The starting design is a nanobody set against an orphan bacterial protein, whose sequence here may be just one domain.

Target: MKKTFTLNHEKIKYPRMVDAAKHEVKKYLKRERNKTLPVDADYWAFDCKFGNTAEDAQVVHVAEISNSISEIEKQGLESFYVEIIARAAQRQVQDFDDEV

Starting nanobody: QVQLQESGGGLVQAGGSLRLSCAASGSGVFILSTGWYRQAPGKEREQVAGINYWGITYYADSVKGRFTISRDNDTVYLQMNSLKPEDTAVYYCAADTDGIDPDSGFYDYWGQGTQVTVSS

Folding the sequences together gives this model.
């Protein structure tokens, strides 16, 4: 996902739009985590960026996205940018070759 | 109230293509997302695709790479390519709203369905 979420609407109150945006991000993450892993992968990791605009976006941990959206709401901003890129990842095997 | 009308169903040979349309009409609600569901005889209804207000899409694994959902204003489309006999079903569009009416606030609006039949 690479998306700008607009939060202004002619009929829907701003806090309602913020909650809808949070909900859609959570649904996206749930669906991505449930995707079939490639043969070599153990889990889905997420590389995320968040900012007021795509140009201002900074790296964030996936767990911080909901709080980052809450900060947008506290500032009364009319949009935000979020980037969520799923990456197939392997669990690290600690020092297995050294033990052998 | 929102009314949903499906169109574009029909009979097609395996490997063929169809494009379904879902037209929304009425007033008073924000459509947060629109989904396409299907139900074959004797099976439970399943979601095959979805698109939200911001253009984020969802696809069931069984249709990934073959189906494409898109939206143009109040109309949602499902482009179905490489159709298989197992895609035979009644296809429904549904809307998820924030609800002006005090109901569950989930998929509160459903179309009447359009038949898709894929012959072998």

Residues are numbered sequentially along each chain, without an antibody numbering scheme. The structures and binding outcomes that follow are all computed, and nothing has been measured.

The binder makes most of its contacts through CDR2. Its Trp54 lies against the target's Phe5, on a strand, and Met17, Ala20, Ala21 and Glu24, on a helix, while hydrogen bonding to Lys3 and Thr6. Nearby, binder Asn52 hydrogen bonds to target Glu24, and binder Tyr53, Ile56 and Tyr58 extend the footprint. From CDR1, Phe30 covers the target's Ile12 and Met17, and Leu32 meets its Ala20. Each round mutates the parent, meaning the best binder so far.

## Round 1: I100Y and F106L

Together, I100Y and F106L give a predicted gain in binding. Both sit in the binder's CDR3, and neither position holds a steady contact with the target before or after. The contacts therefore offer no explanation, and neither mutation can be credited alone. The double mutant becomes the parent.

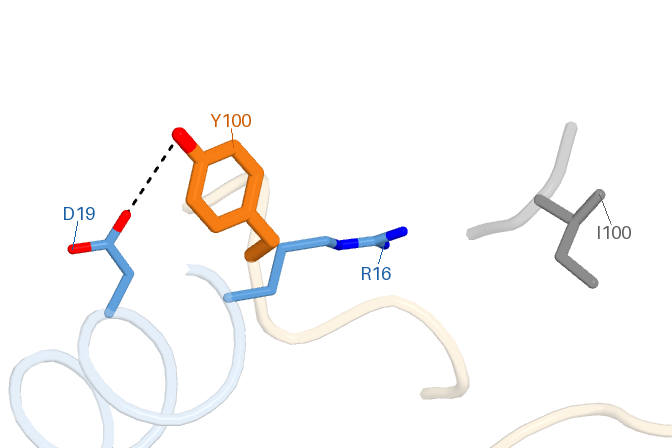
I100Y near target Arg16 and Asp19, with the old binder overlaid on the new pose, the old side chain in gray, the new one in orange and target residues in blue. Throughout, dashed lines are the polar contacts of just the one model drawn; some don't hold up in repeat predictions, and the text doesn't count them.

## Round 2: L106Y

With L106Y, predicted binding is essentially unchanged. Tyrosine gives this CDR3 position an aromatic ring and a hydroxyl, but like the leucine it finds no lasting partner on the target. The parent keeps Leu106.

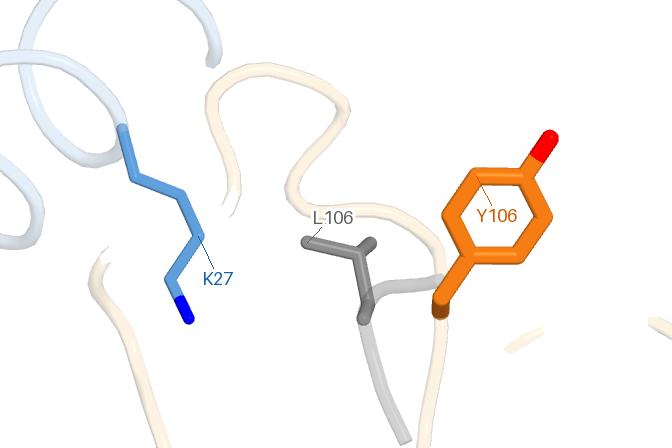
L106Y, shown with target Lys27.

## Round 3: D96E

D96E, also in CDR3, is predicted to boost binding. The binder's Asp96 had no stable contact, whereas Glu96 forms a salt bridge with the target's Lys27 and a hydrogen bond with its His23. The charge is the same, so the likely difference is reach: an extra methylene carries the carboxylate to the helix. That seems to outweigh coming close to the target's negative Glu24. Glu96 is carried forward.

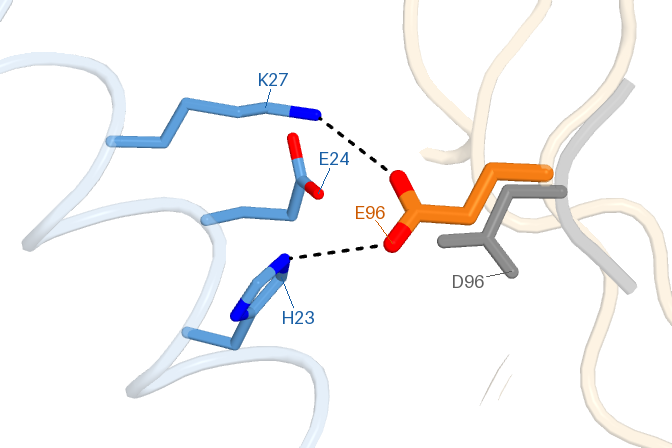
D96E with target His23, Glu24 and Lys27.

## Round 4: Y53V

The calculation disfavors Y53V. In the parent, this CDR2 tyrosine rests against the target's His9 and Met17, while valine only grazes Ile12 and Met17. The binder's CDR1 contacts shift too, with Phe30 leaving target His9 and Met17 for Lys11, and Leu32 trading Glu24 for Ile12. Valine is probably too short to fill the space between the target's loop and helix. Tyr53 stays.

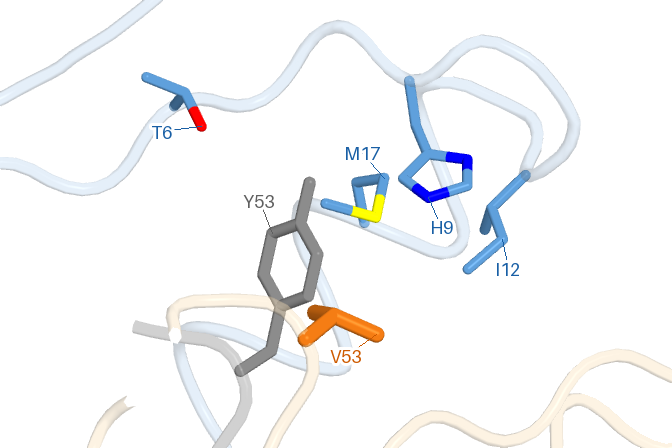
Y53V beside target His9, Ile12 and Met17.

## Round 5: Y58D

Predicted binding is reduced by Y58D, in CDR2. The aspartate still touches the target's Arg31, as the tyrosine did, and adds a salt bridge to Lys35. However, it also sits near the target's negative Glu32, and binder Phe30 loses target His9. Repulsion and the loss of a broad ring may cost more than the new charge pair returns. The mutation is dropped.

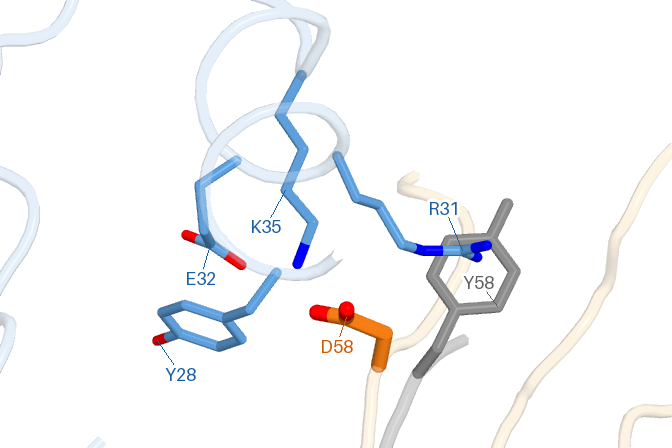
Y58D among target Tyr28, Arg31, Glu32 and Lys35.

## Round 6: F30H

F30H brings a large predicted loss. The parent's Phe30, in CDR1, nestles against the target's His9, Ile12 and Met17. With histidine, the binder cannot be placed reliably, so there are no new contacts to interpret. A smaller, more polar ring is plausibly a poor match for this largely greasy patch, and Phe30 is retained.

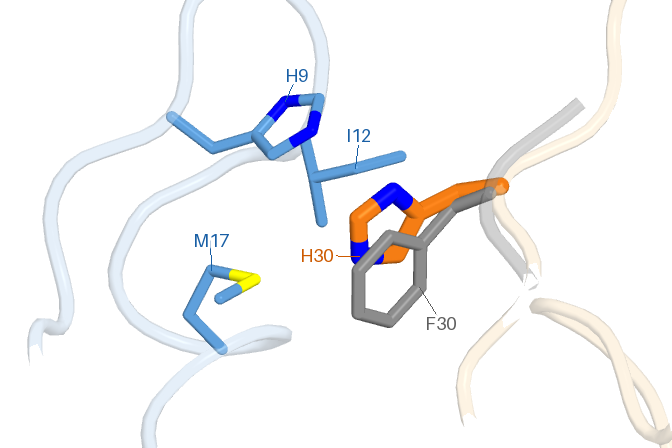
F30H overlaid on the parent's pose, with target His9, Ile12 and Met17.

## Round 7: S33T

S33T is predicted to be deleterious. The CDR1 serine only brushes the target's Lys27, and threonine makes a new hydrogen bond to Glu24. But binder Glu96 loses its hydrogen bond to target His23, while binder Phe30 and Leu32 come away from target Met17 and Glu24, respectively. Even an added methyl group may be enough to unsettle the neighbors. The parent is unchanged.

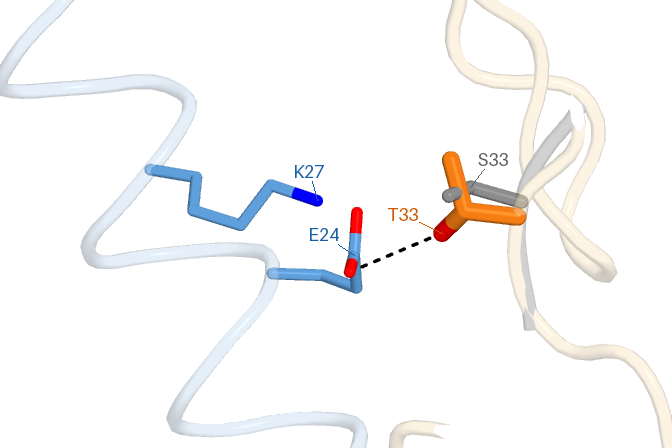
S33T with target Glu24 and Lys27.

## Round 8: W54T

W54T is predicted to diminish binding sharply. The CDR2 tryptophan bridges the target's strand and helix, covering Phe5, Met17, Ala20, Ala21 and Glu24 and hydrogen bonding to the Thr6 backbone. The threonine variant yields no trustworthy pose. Presumably so small a side chain cannot replace the indole's broad surface, and the parent keeps Trp54.

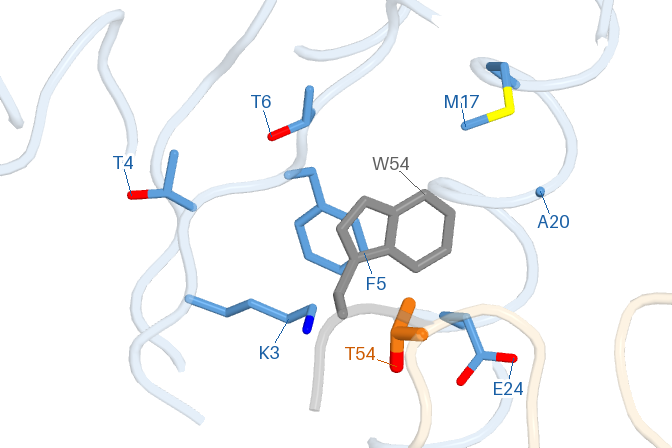
W54T with target Phe5, Thr6, Met17, Ala20 and Glu24.

## Round 9: W54V

Valine at the same position, W54V, is strongly disfavored by the calculation. It keeps the backbone hydrogen bond to the target's Lys3 and still touches Phe5, but loses the helix contacts and the bond to Thr6. Binder Tyr53 also parts from target His9, and binder Leu32 from target Glu24. Being hydrophobic is apparently not enough without the size to span the site. Valine is set aside.

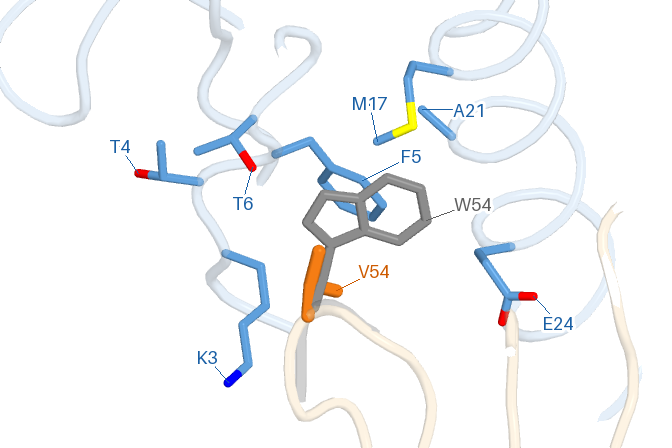
W54V with target Lys3, Phe5, Met17, Ala21 and Glu24.

## Round 10: E96I

Predicted binding falls steeply with E96I. Isoleucine can neither pair with the target's Lys27 nor hydrogen bond to His23, and it makes no steady contact in their place. The CDR1 contacts with target Met17 and Glu24 go as well. Easing the repulsion from Glu24 seems to be little compensation, and Glu96 remains.

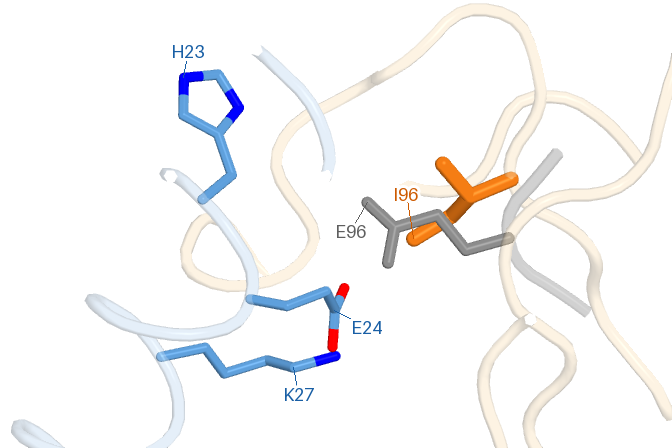
E96I facing target His23, Glu24 and Lys27.

## Round 11: W54G

For W54G, the predicted loss is severe. Glycine removes the side chain that lay between the target's Phe5 and its helix, and the modelled complex has no dependable arrangement. As with threonine and valine, the simplest reading is that this CDR2 position needs bulk. The tryptophan stays.

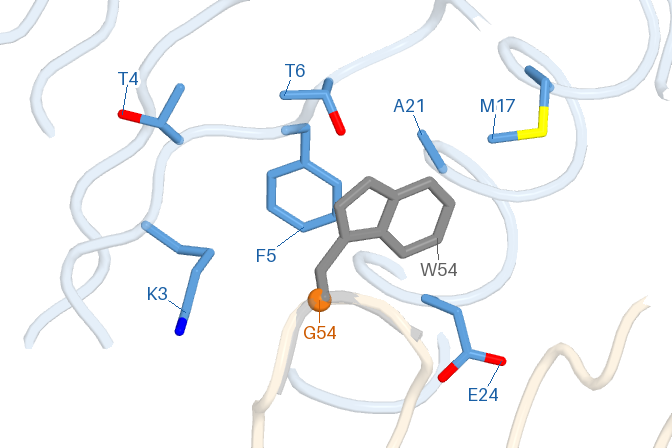
W54G overlaid on the parent's pose, with target Phe5, Thr6, Met17, Ala21 and Glu24.

## Round 12: I56P

I56P, further along CDR2, greatly reduces predicted binding. The parent's isoleucine fits against the target's Met1, Lys3, Phe5 and Tyr28, whereas proline keeps only a glancing touch on Lys3. CDR1 also loses contacts with target Met17 and Glu24. Beyond the missing hydrophobic surface, proline restricts the backbone and may distort the loop that carries binder Trp54. It is not adopted.

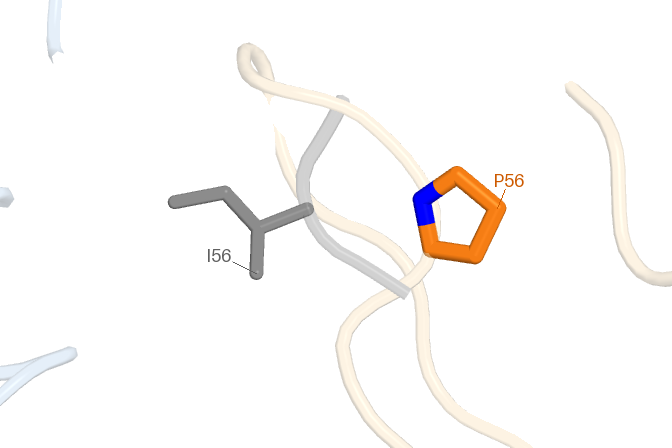
I56P with the old binder overlaid on the new pose and no target residue near enough to draw.

## Round 13: L106N

L106N is predicted to be neutral. Neither leucine nor the polar asparagine engages the target consistently, which may be why the change in chemistry matters so little. The parent continues with Leu106.

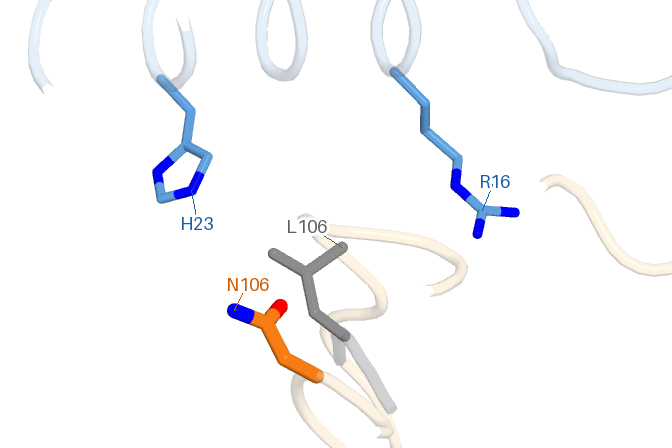
L106N, shown with target Arg16 and His23.

## Round 14: E96V

The calculation assigns E96V a large loss in binding. Like isoleucine, valine gives up the salt bridge to the target's Lys27 and the hydrogen bond to His23, and gains nothing. With aspartate also failing to connect, this CDR3 position appears to need both length and a polar, preferably acidic, tip. Glu96 is kept.

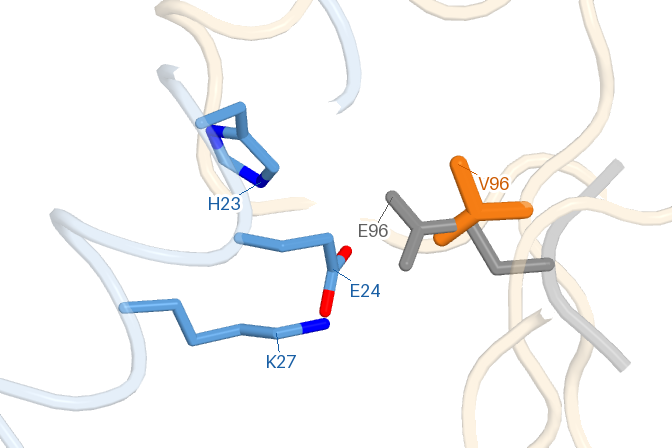
E96V opposite target His23, Glu24 and Lys27.

## Round 15: Y53S

Y53S is predicted to be strongly deleterious. The tyrosine's contacts with the target's His9 and Met17 disappear, serine makes no steady ones of its own, and binder Phe30 loses target Met17. Tyrosine, valine and serine fall in order of size, which suggests that the ring's surface matters more than simply having a hydroxyl. The parent retains Tyr53.

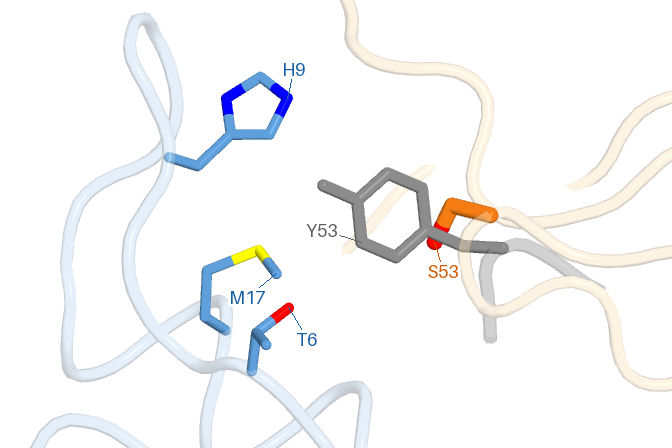
Y53S with target Thr6, His9 and Met17.

## Round 16: L106Y

L106Y is tried again, now on a parent carrying Glu96, and predicted binding is improved. Where leucine had no steady contact, the tyrosine ring settles against the target's His23.

This mutation was neutral in round 2, and the only sequence difference since is D96E. Binder Glu96 also engages target His23, so it may help position CDR3 for the ring to reach, though variation between calculations could contribute too. Tyr106 joins the parent.

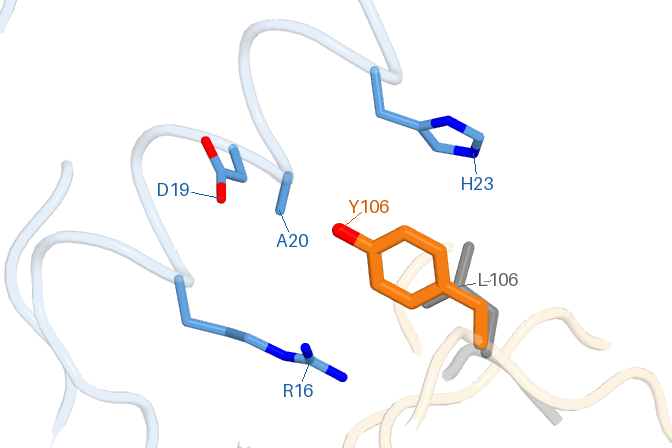
L106Y with target Arg16, Asp19, Ala20 and His23.

## Round 17: S33R

S33R is predicted to diminish binding substantially. In the current parent, Ser33 hydrogen bonds to the target's Lys27. Arginine forms a salt bridge with target Glu24, but presses its positive charge against Lys27. Binder Glu96 stops packing against target His23, and the framework's Gln47 loses a hydrogen bond to target Arg31. As with threonine, a larger residue seems to disturb its surroundings, here with repulsion added. Ser33 stays.

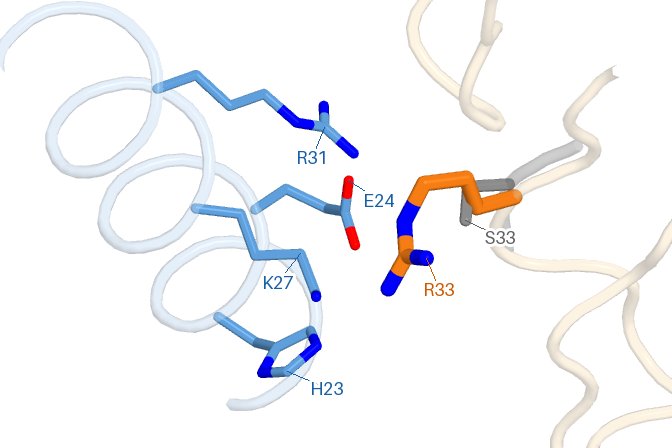
S33R among target His23, Glu24, Lys27 and Arg31.

## Round 18: L32W and S33T

The CDR1 pair L32W and S33T gives a predicted loss. Trp32 keeps the leucine's contact with the target's Ala20 and exchanges Glu24 for Ile12 and Met17. Thr33 hydrogen bonds to target Glu24 as well as Lys27. Meanwhile, binder Trp54 loses target Met17, and binder Glu96 no longer packs against His23.

The new contacts may be displacing better ones. S33T was disfavored alone on an earlier parent, so the effect of L32W itself remains unclear. Neither is carried forward.

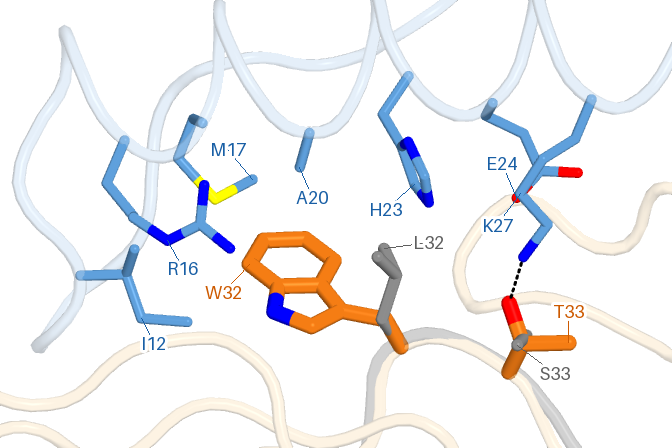
L32W and S33T with target Ile12, Met17, Ala20, Glu24 and Lys27.

## Round 19: D98M

D98M, in CDR3, is predicted to be beneficial. The aspartate touched the target's Ile12 and formed a salt bridge with Arg16. Methionine gives up that bridge and lies along Ile12, Arg16 and Ala20, where a flexible nonpolar chain plausibly fits better.

The rest of the loop gains contacts too. Binder Tyr100 makes a backbone-to-backbone hydrogen bond with target Lys13, and both Tyr106 and the Gly105 backbone hydrogen bond to target Arg16. The arginine thus finds other polar partners, and Met98 is kept.

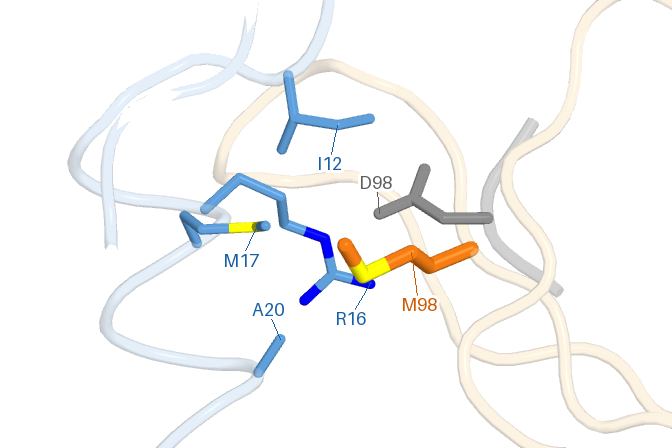
D98M with target Ile12, Arg16, Met17 and Ala20.

## What the target wants

The best design overall comes from round 19, and its sequence is: QVQLQESGGGLVQAGGSLRLSCAASGSGVFILSTGWYRQAPGKEREQVAGINYWGITYYADSVKGRFTISRDNDTVYLQMNSLKPEDTAVYYCAAETMGYDPDSGYYDYWGQGTQVTVSS

It differs from the start by D96E, D98M, I100Y and F106Y, the last by way of leucine, all in CDR3. Its predicted binding is far better than the starting design's, and its interface is modelled with confidence.

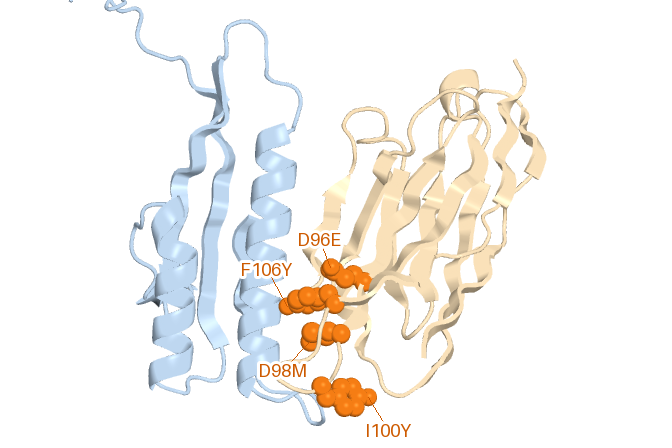
The final complex, with the target in pale blue, the binder in pale orange and side chains that differ from the start as orange spheres.

The predictions favor a large hydrophobic core. On the binder, that means Trp54 spanning the target's strand and helix, Ile56 against the strand and target Tyr28, and aromatic rings at 30 and 53 around target His9, Ile12 and Met17. At the edge, Tyr58 is preferred to aspartate beside target Arg31.

In CDR3, they favor a long acidic side chain at 96 for target Lys27 and His23, and a flexible nonpolar one at 98 for target Ile12, Arg16 and Ala20. Tyrosine at 106 is favored with Glu96 present. Binder Tyr100 ends up against target Lys11 and Ile12, but its contribution was never isolated. Binder position 33 does best as a small serine.

The changes to avoid, according to the calculations, are shrinking binder position 53 or 54, histidine at 30, proline at 56, branched hydrophobic residues at 96 and extra bulk at 33. A new salt bridge also deserves a second look: those at 33 and 58 each placed a charge beside a like one and cost contacts elsewhere, and both came with a predicted loss.